Changing a Nanobody's Interface with a RelE/ParE Toxin

The surface covered by this nanobody consisted of two helices and a neighboring strand of a type II toxin-antitoxin system RelE/ParE family toxin from an Anaerolineae bacterium. It mixed charged side chains with exposed hydrophobic ones.

Target sequence: MAGYKVVLSKRASKGLARLSPAARRTAEQVIETYLTTTPLTPIPGKTKRLRGKLAYLMQYDLSYGDRLWYWVDQAEHKVYIEYIGPHP

Starting nanobody: EVQLVESGGGLVQAGGSLRLSCAASGFTISDAQVYWYRQAPGKEREWVAAIYLDGDTDYADSVKGRFTISRDNSKNTVYLQMNSLKPEDTAVYYCNVLVLGRDGSLKFYWGQGTQVTVSS

Predicted complex (target, then binder):
Amino acid sequence: MAGYKVVLSKRASKGLARLSPAARRTAEQVIETYLTTTPLTPIPGKTKRLRGKLAYLMQYDLSYGDRLWYWVDQAEHKVYIEYIGPHP
Amino acid sequence: EVQLVESGGGLVQAGGSLRLSCAASGFTISDAQVYWYRQAPGKEREWVAAIYLDGDTDYADSVKGRFTISRDNSKNTVYLQMNSLKPEDTAVYYCNVLVLGRDGSLKFYWGQGTQVTVSS
Repeated sequence: MAGYKVVLSKRASKGLARLSPAARRTAEQVIETYLTTTPLTPIPGKTKRLRGKLAYLMQYDLSYGDRLWYWVDQAEHKVYIEYIGPHP
Repeated sequence: EVQLVESGGGLVQAGGSLRLSCAASGFTISDAQVYWYRQAPGKEREWVAAIYLDGDTDYADSVKGRFTISRDNSKNTVYLQMNSLKPEDTAVYYCNVLVLGRDGSLKFYWGQGTQVTVSS
């Protein structure tokens, strides 16, 4: 079964490197499972839509201090990760 | 089957050099982003260096100017050249890859690590 193709921006790739070990493990799981399979299904307490100019982005809470920002291109079946790291 | 094998570790005197290798099989290294991490006894694993898909590189402040990451696509291998080694660089070094499979899946793989010991 084809899932979503996940694409990281350069900024997200750099952020991934700097995560704590625990946050890194969570990010790997989120990317390999949630974002690949059901990225459009909200998870209460974990995902939310951002506001304002960033309203095209969803946030996944990786830990207390770290988050992952993404958007879903349903037509192309892709998930774009724009940021990984602490609150900007 | 995807495998990553680190090699090149060993015992070296402070000020010396080592080159670590991360040899990949089961995928093409140019299709991956590659990260080097290290873990010293009693410490958390920490990031050291990265090489991205476009060939751009990045380094932790503690190793900048002393370590160089590079990729040799003909050998399907990523290297970490470590110069001016210090006792503080003593750790197990791990390579980690983020690989996009042909089916669109994105997978992370970790090597088993290679020990680097820097003596005074």

All structures were computed, and every binding outcome is a prediction from a modeled interface, not a measurement. Each trial altered the best design so far, called the parent. Numbering runs sequentially along each chain, without an antibody scheme, and residues belong to the nanobody unless marked as the target's.

Engineered into the starting design, D58N/F108L was predicted to loosen binding greatly. In CDR3, F108 had lain against target L16, R24, E28, I31 and E32, while D58 in CDR2 only grazed target K14 and R18. The variant could not be placed reliably. Shrinking so well surrounded a ring was a plausible cause, though the changes were not separated.

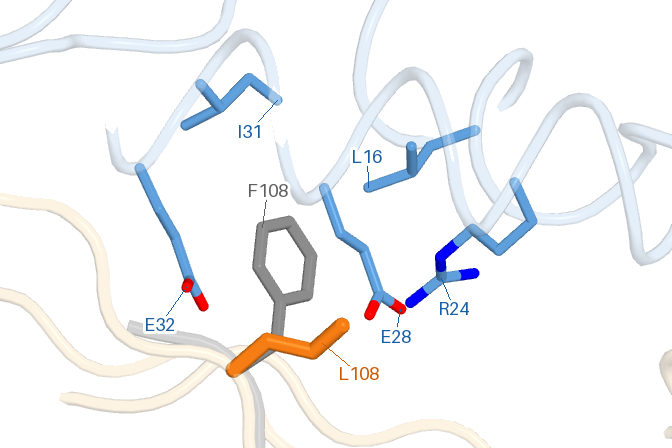
F108L laid onto the parent's pose by target L16, R24, E28, I31 and E32, with the old side chain gray, the new orange and target residues blue. Dashes in these pictures mark polar contacts in a single prediction; the text counts only contacts that most of the models share.

The predicted consequence of Q33I/V99P was weakened binding. Q33 in CDR1 had hydrogen-bonded to target S13, which the nonpolar isoleucine only brushed. Position 99 in CDR3 made no lasting contact either way, but proline might have constrained the loop.

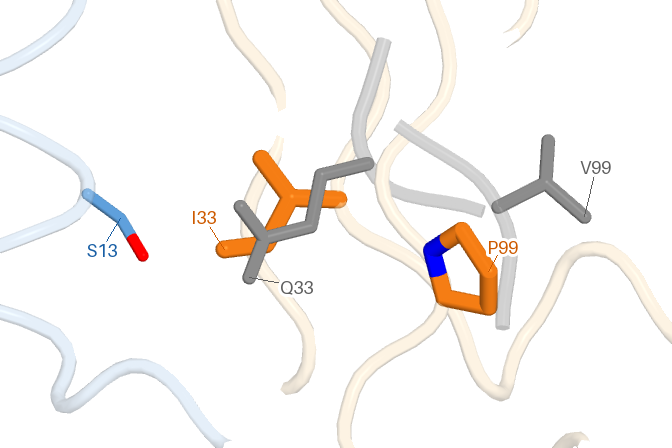
Q33I/V99P near target S13.

Introduced into CDR3, L98Y was a large setback for predicted binding. Leucine had rested on target L8, and with tyrosine no dependable pose emerged. This hydrophobic spot probably lacked room for a ring and hydroxyl.

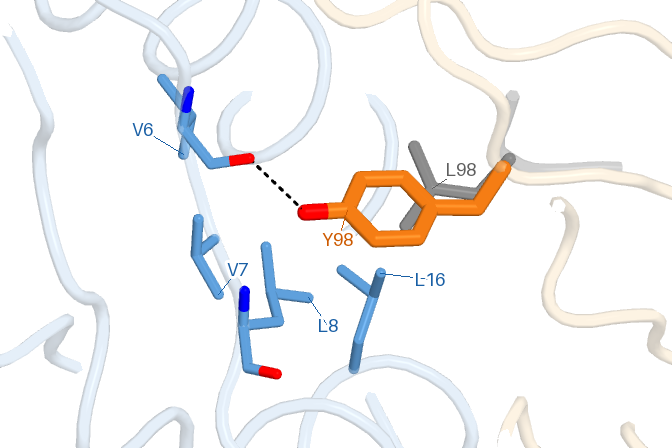
L98Y beside target V6, V7, L8 and L16.

Engineered into the same loop, L106Y loosened modeled binding. Leucine had fitted against target V6 and I31, whereas tyrosine scarcely reached V6. Hydrogen bonds from framework Y37 to the target A17 backbone and from W110 to target E28 also vanished, suggesting that a poor fit disturbed distant contacts.

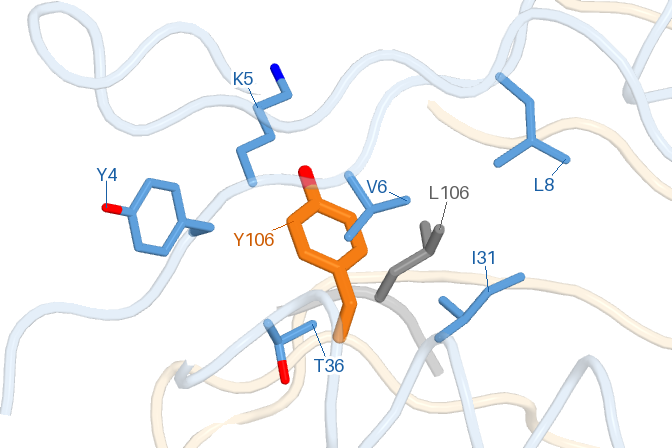
L106Y near target V6, L8 and I31.

The computed consequence of Y59D was essentially preserved binding. This CDR2 tyrosine had only skimmed target R18, and aspartate made no consistent contact. The opposite charge apparently lay too far away to help, and the parent was kept.

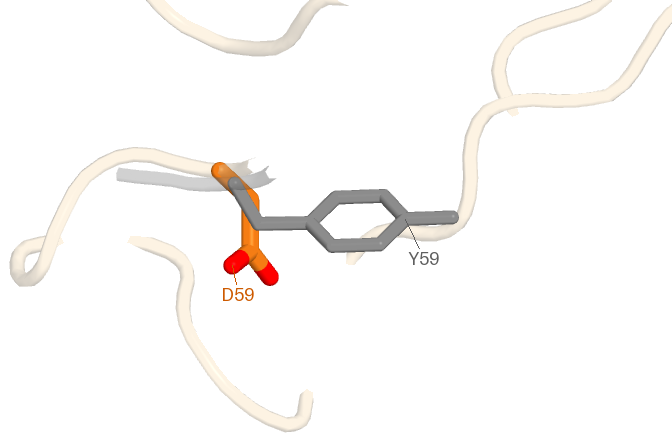
Y59D, with no target residue close enough to draw.

Introduced at the base of CDR3, N96L was an improvement for predicted binding. Asparagine had hydrogen-bonded to target R24, while leucine made no stable contact. Y37 lost its hydrogen bonds to target A17 and R24 and packed against R24 instead, as F108 left that arginine. Y35 gained packing on target L16, and D56 on target K10. The benefit probably came through these neighbors, and this design became the parent.

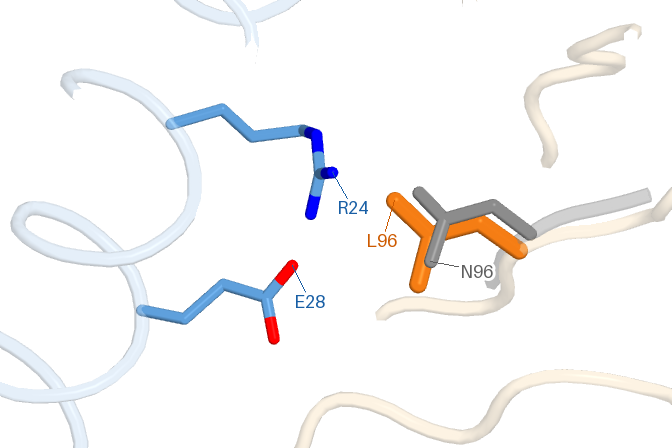
N96L near target R24 and E28.

Engineered into the new parent, Q33I/L96W was predicted to loosen binding. Tryptophan reached target L16, R24 and E28 and hydrogen-bonded to E28. However, W110 lost its own bond to that glutamate, Y35 left target L16, and position 33 again gave up its bond to target S13. The large ring may simply have displaced useful contacts, although Q33I could also account for the decline.

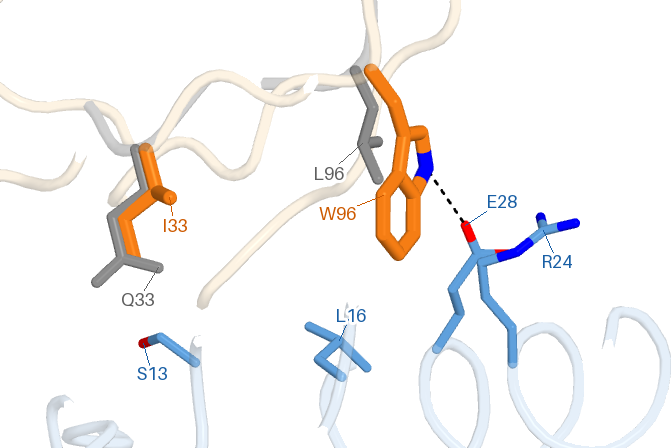
Q33I/L96W with target S13, L16, R24 and E28.

The predicted consequence of Y52E/D56Y, both in CDR2, was greatly weakened binding. Y52 had lain on target S13 and K14, and D56 had formed a salt bridge with target K10. No credible pose remained. Ring and acid apparently could not trade places, despite the unchanged net charge.

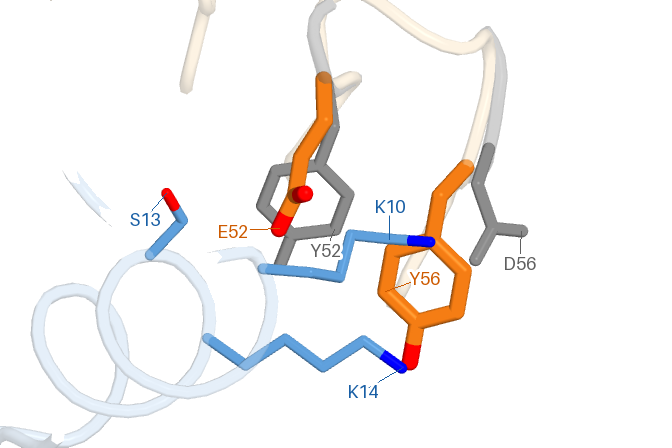
Y52E/D56Y laid onto the parent's pose by target K10, S13 and K14.

Introduced into this binder, L106F was a large setback for modeled binding. Leucine's packing on target V6 and I31 gave way to an uncertain pose. Since phenylalanine and tyrosine both fared poorly, the obstacle was probably ring shape and bulk rather than the hydroxyl.

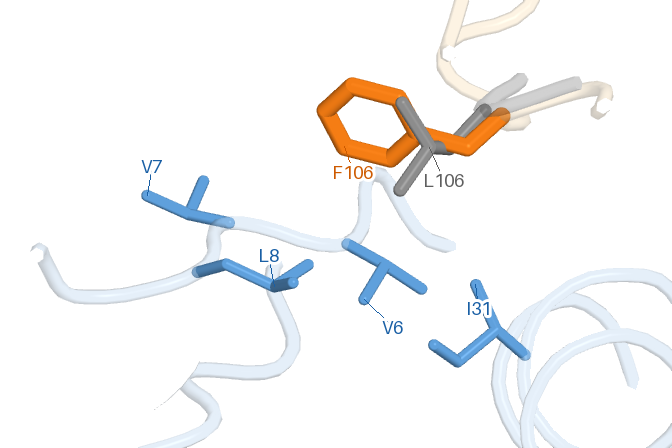
L106F beside target V6, V7, L8 and I31.

Engineered into CDR3, S105Y/K107R tightened predicted binding. Serine had made no regular contact, but tyrosine spread over target G3, Y4 and T36 and hydrogen-bonded to the G3 backbone, which is accessible because glycine lacks a side chain. Arginine packed on target E32, which lysine had only grazed. The added coverage seemingly outweighed lost contacts between L100 and target K5 and between L106 and target I31. Both changes were carried forward.

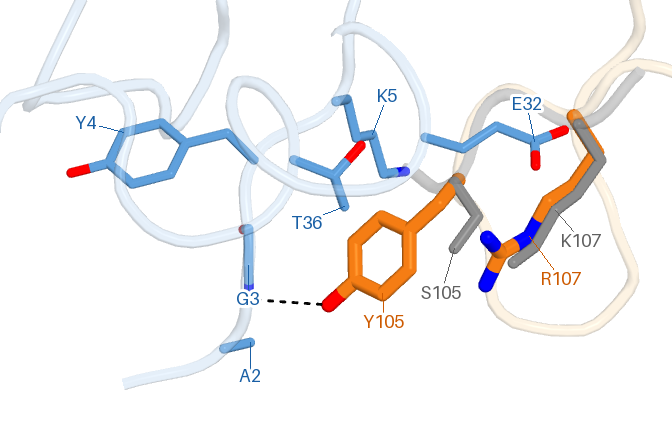
S105Y/K107R with target G3, Y4, E32 and T36.

The computed consequence of Y35F was weakened binding. Removing this CDR1 hydroxyl eliminated a hydrogen bond to the target S13 backbone, and the ring kept target A17 but lost L16. Y37 regained its bond to the target A17 backbone, evidently without compensating. The hydroxyl probably helped position the ring.

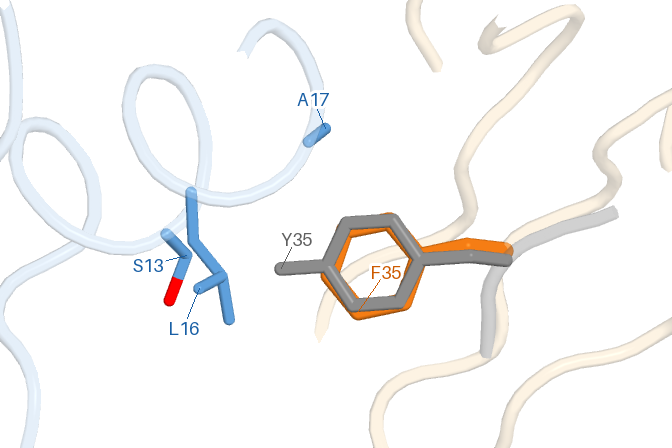
Y35F beside target S13, L16 and A17.

Introduced into the parent, Y105H was a roughly neutral change for predicted binding and was not kept. Histidine retained target T36 but lost G3 and Y4, including the backbone hydrogen bond, while L106 recovered target I31. Tyrosine's longer reach thus seemed dispensable.

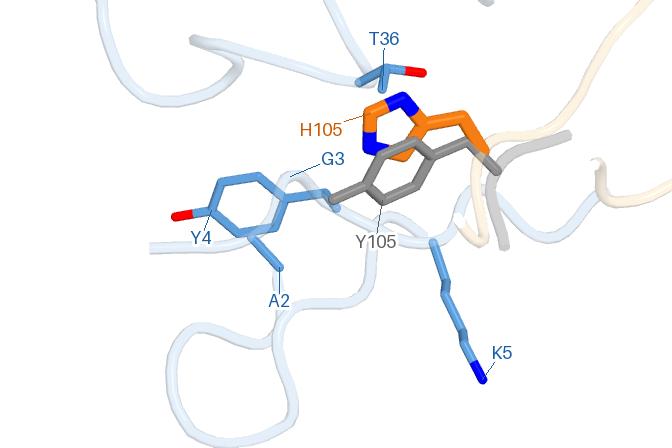
Y105H near target G3, Y4 and T36.

Engineered into CDR3, G104E/F108W was predicted to loosen binding sharply. G104 had lain at the edge of target K5, and F108 against target L16, E28, I31 and E32. The model found no convincing arrangement. Tryptophan may have overfilled the site, or the loop may have needed glycine's flexibility.

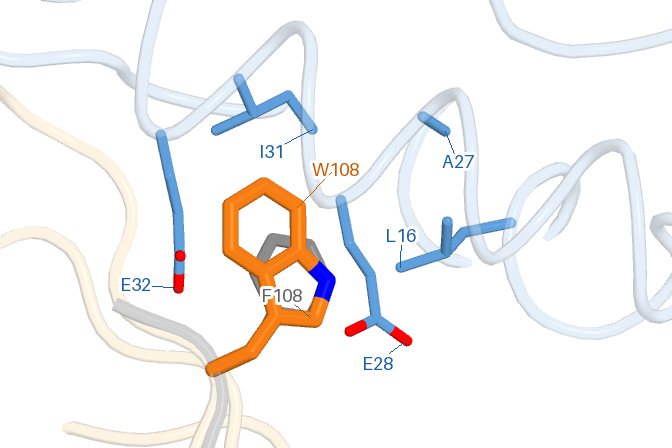
F108W laid onto the parent's pose by target L16, E28, I31 and E32.

The predicted consequence of D54Y was greatly weakened binding. This CDR2 aspartate had packed on target K10 and formed a salt bridge with it, whereas tyrosine made no sustained contact. Small gains elsewhere did not offset the loss. As a single change, it pointed clearly to the value of an acid beside that lysine.

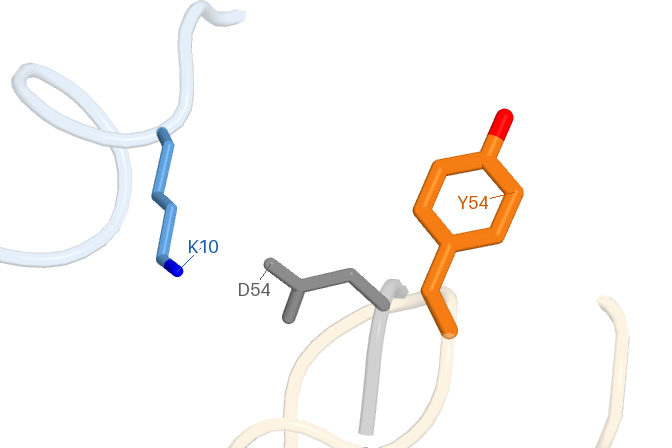
D54Y beside target K10.

Introduced together, D56Q/Y105W was a large setback for computed binding. Neutral glutamine still packed on and hydrogen-bonded to target K10, but aspartate's salt bridges to target K10 and K14 were gone. Tryptophan kept only target T36, the pose moved, and W110 lost its bond to target E28. Lost charge, added bulk or both could have been responsible.

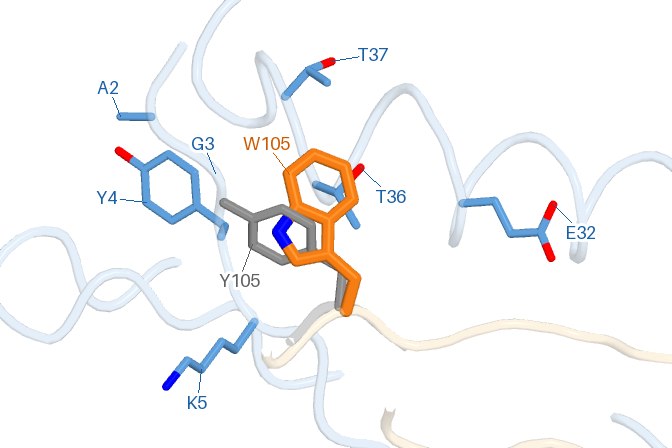
Y105W near target G3, Y4, E32 and T36.

Engineered into CDR1 and CDR2, Q33S/Y52W greatly loosened predicted binding. The parent residues had engaged target K10, S13 and K14. In an altered pose, serine bonded to target E82 and tryptophan lay on target S9, Y80 and E82. These new contacts came at the expense of established ones, including a salt bridge from D58 to target R18.

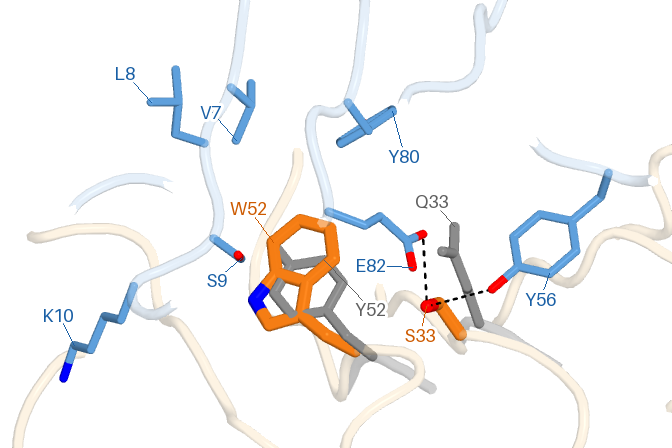
Q33S/Y52W, with the old binder laid onto the new pose, near target S9, K10, Y80 and E82.

The modeled consequence of D58N/F108N was greatly weakened binding, with no trustworthy pose. The pair removed both the charge facing target R18 and the ring against target L16 and I31. A small polar amide seemed ill suited to that hydrophobic patch, but its effect was not isolated.

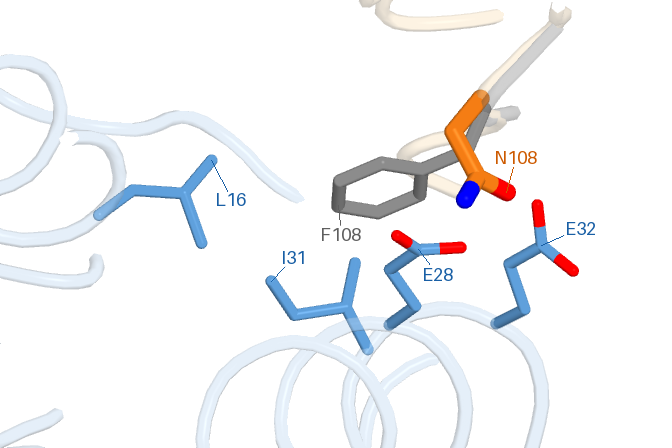
F108N laid onto the parent's pose by target L16, E28, I31 and E32.

Introduced into CDR1 and CDR3, A32G/L100A was an improvement for predicted binding and was retained. Neither position touched the target consistently before or after, although Y105 gained packing on target K5. The contacts did not otherwise explain the gain.

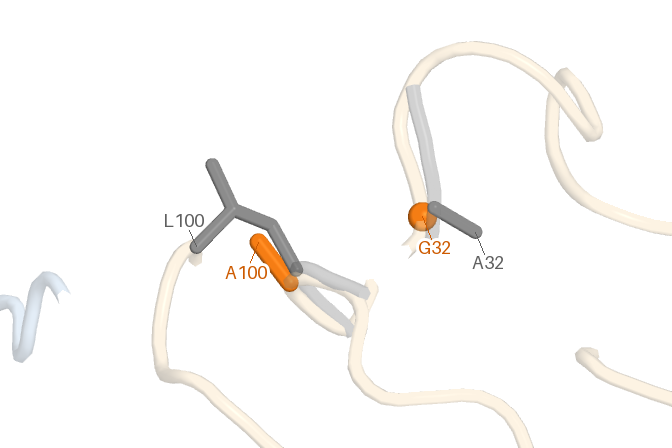
A32G/L100A, with no target residue close enough to draw.

The best design therefore carried A32G, N96L, L100A, S105Y and K107R. It had a confidently modeled interface and was predicted to bind far better than the start.

Final nanobody: EVQLVESGGGLVQAGGSLRLSCAASGFTISDGQVYWYRQAPGKEREWVAAIYLDGDTDYADSVKGRFTISRDNSKNTVYLQMNSLKPEDTAVYYCLVLVAGRDGYLRFYWGQGTQVTVSS

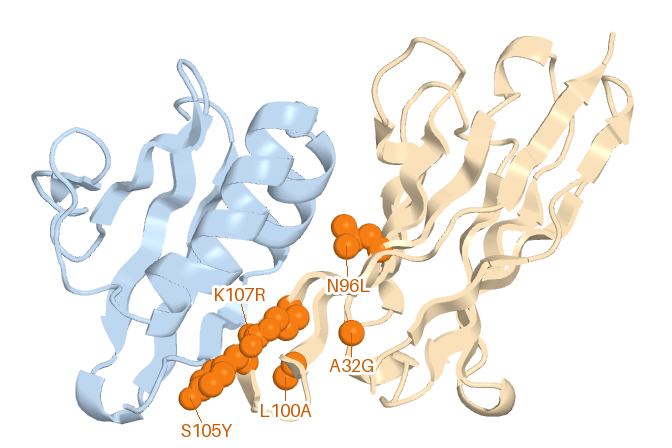
The final complex, with the target pale blue, the nanobody pale orange and side chains differing from the start as orange spheres.

For this target, the predictions favor acids facing the basic helix: D54 and D56 at target K10, and perhaps D58 at target R18. They favor hydrogen bonding to target S13 through Y35 and probably Q33, with Y52 alongside. The hydrophobic patch around target V6, L16 and I31 appears to suit leucines at 98 and 106 and phenylalanine at 108, though the latter was never changed alone. Leucine at 96 seems to help indirectly, while W110 bonds to target E28. At the rim, the models favor tyrosine or histidine at 105 against target T36, together with R107 against target E32. They argue against aromatic rings at 98 or 106, removing the Y35 hydroxyl, giving up the acids beside target K10, and adding bulk that gains new contacts by displacing existing ones.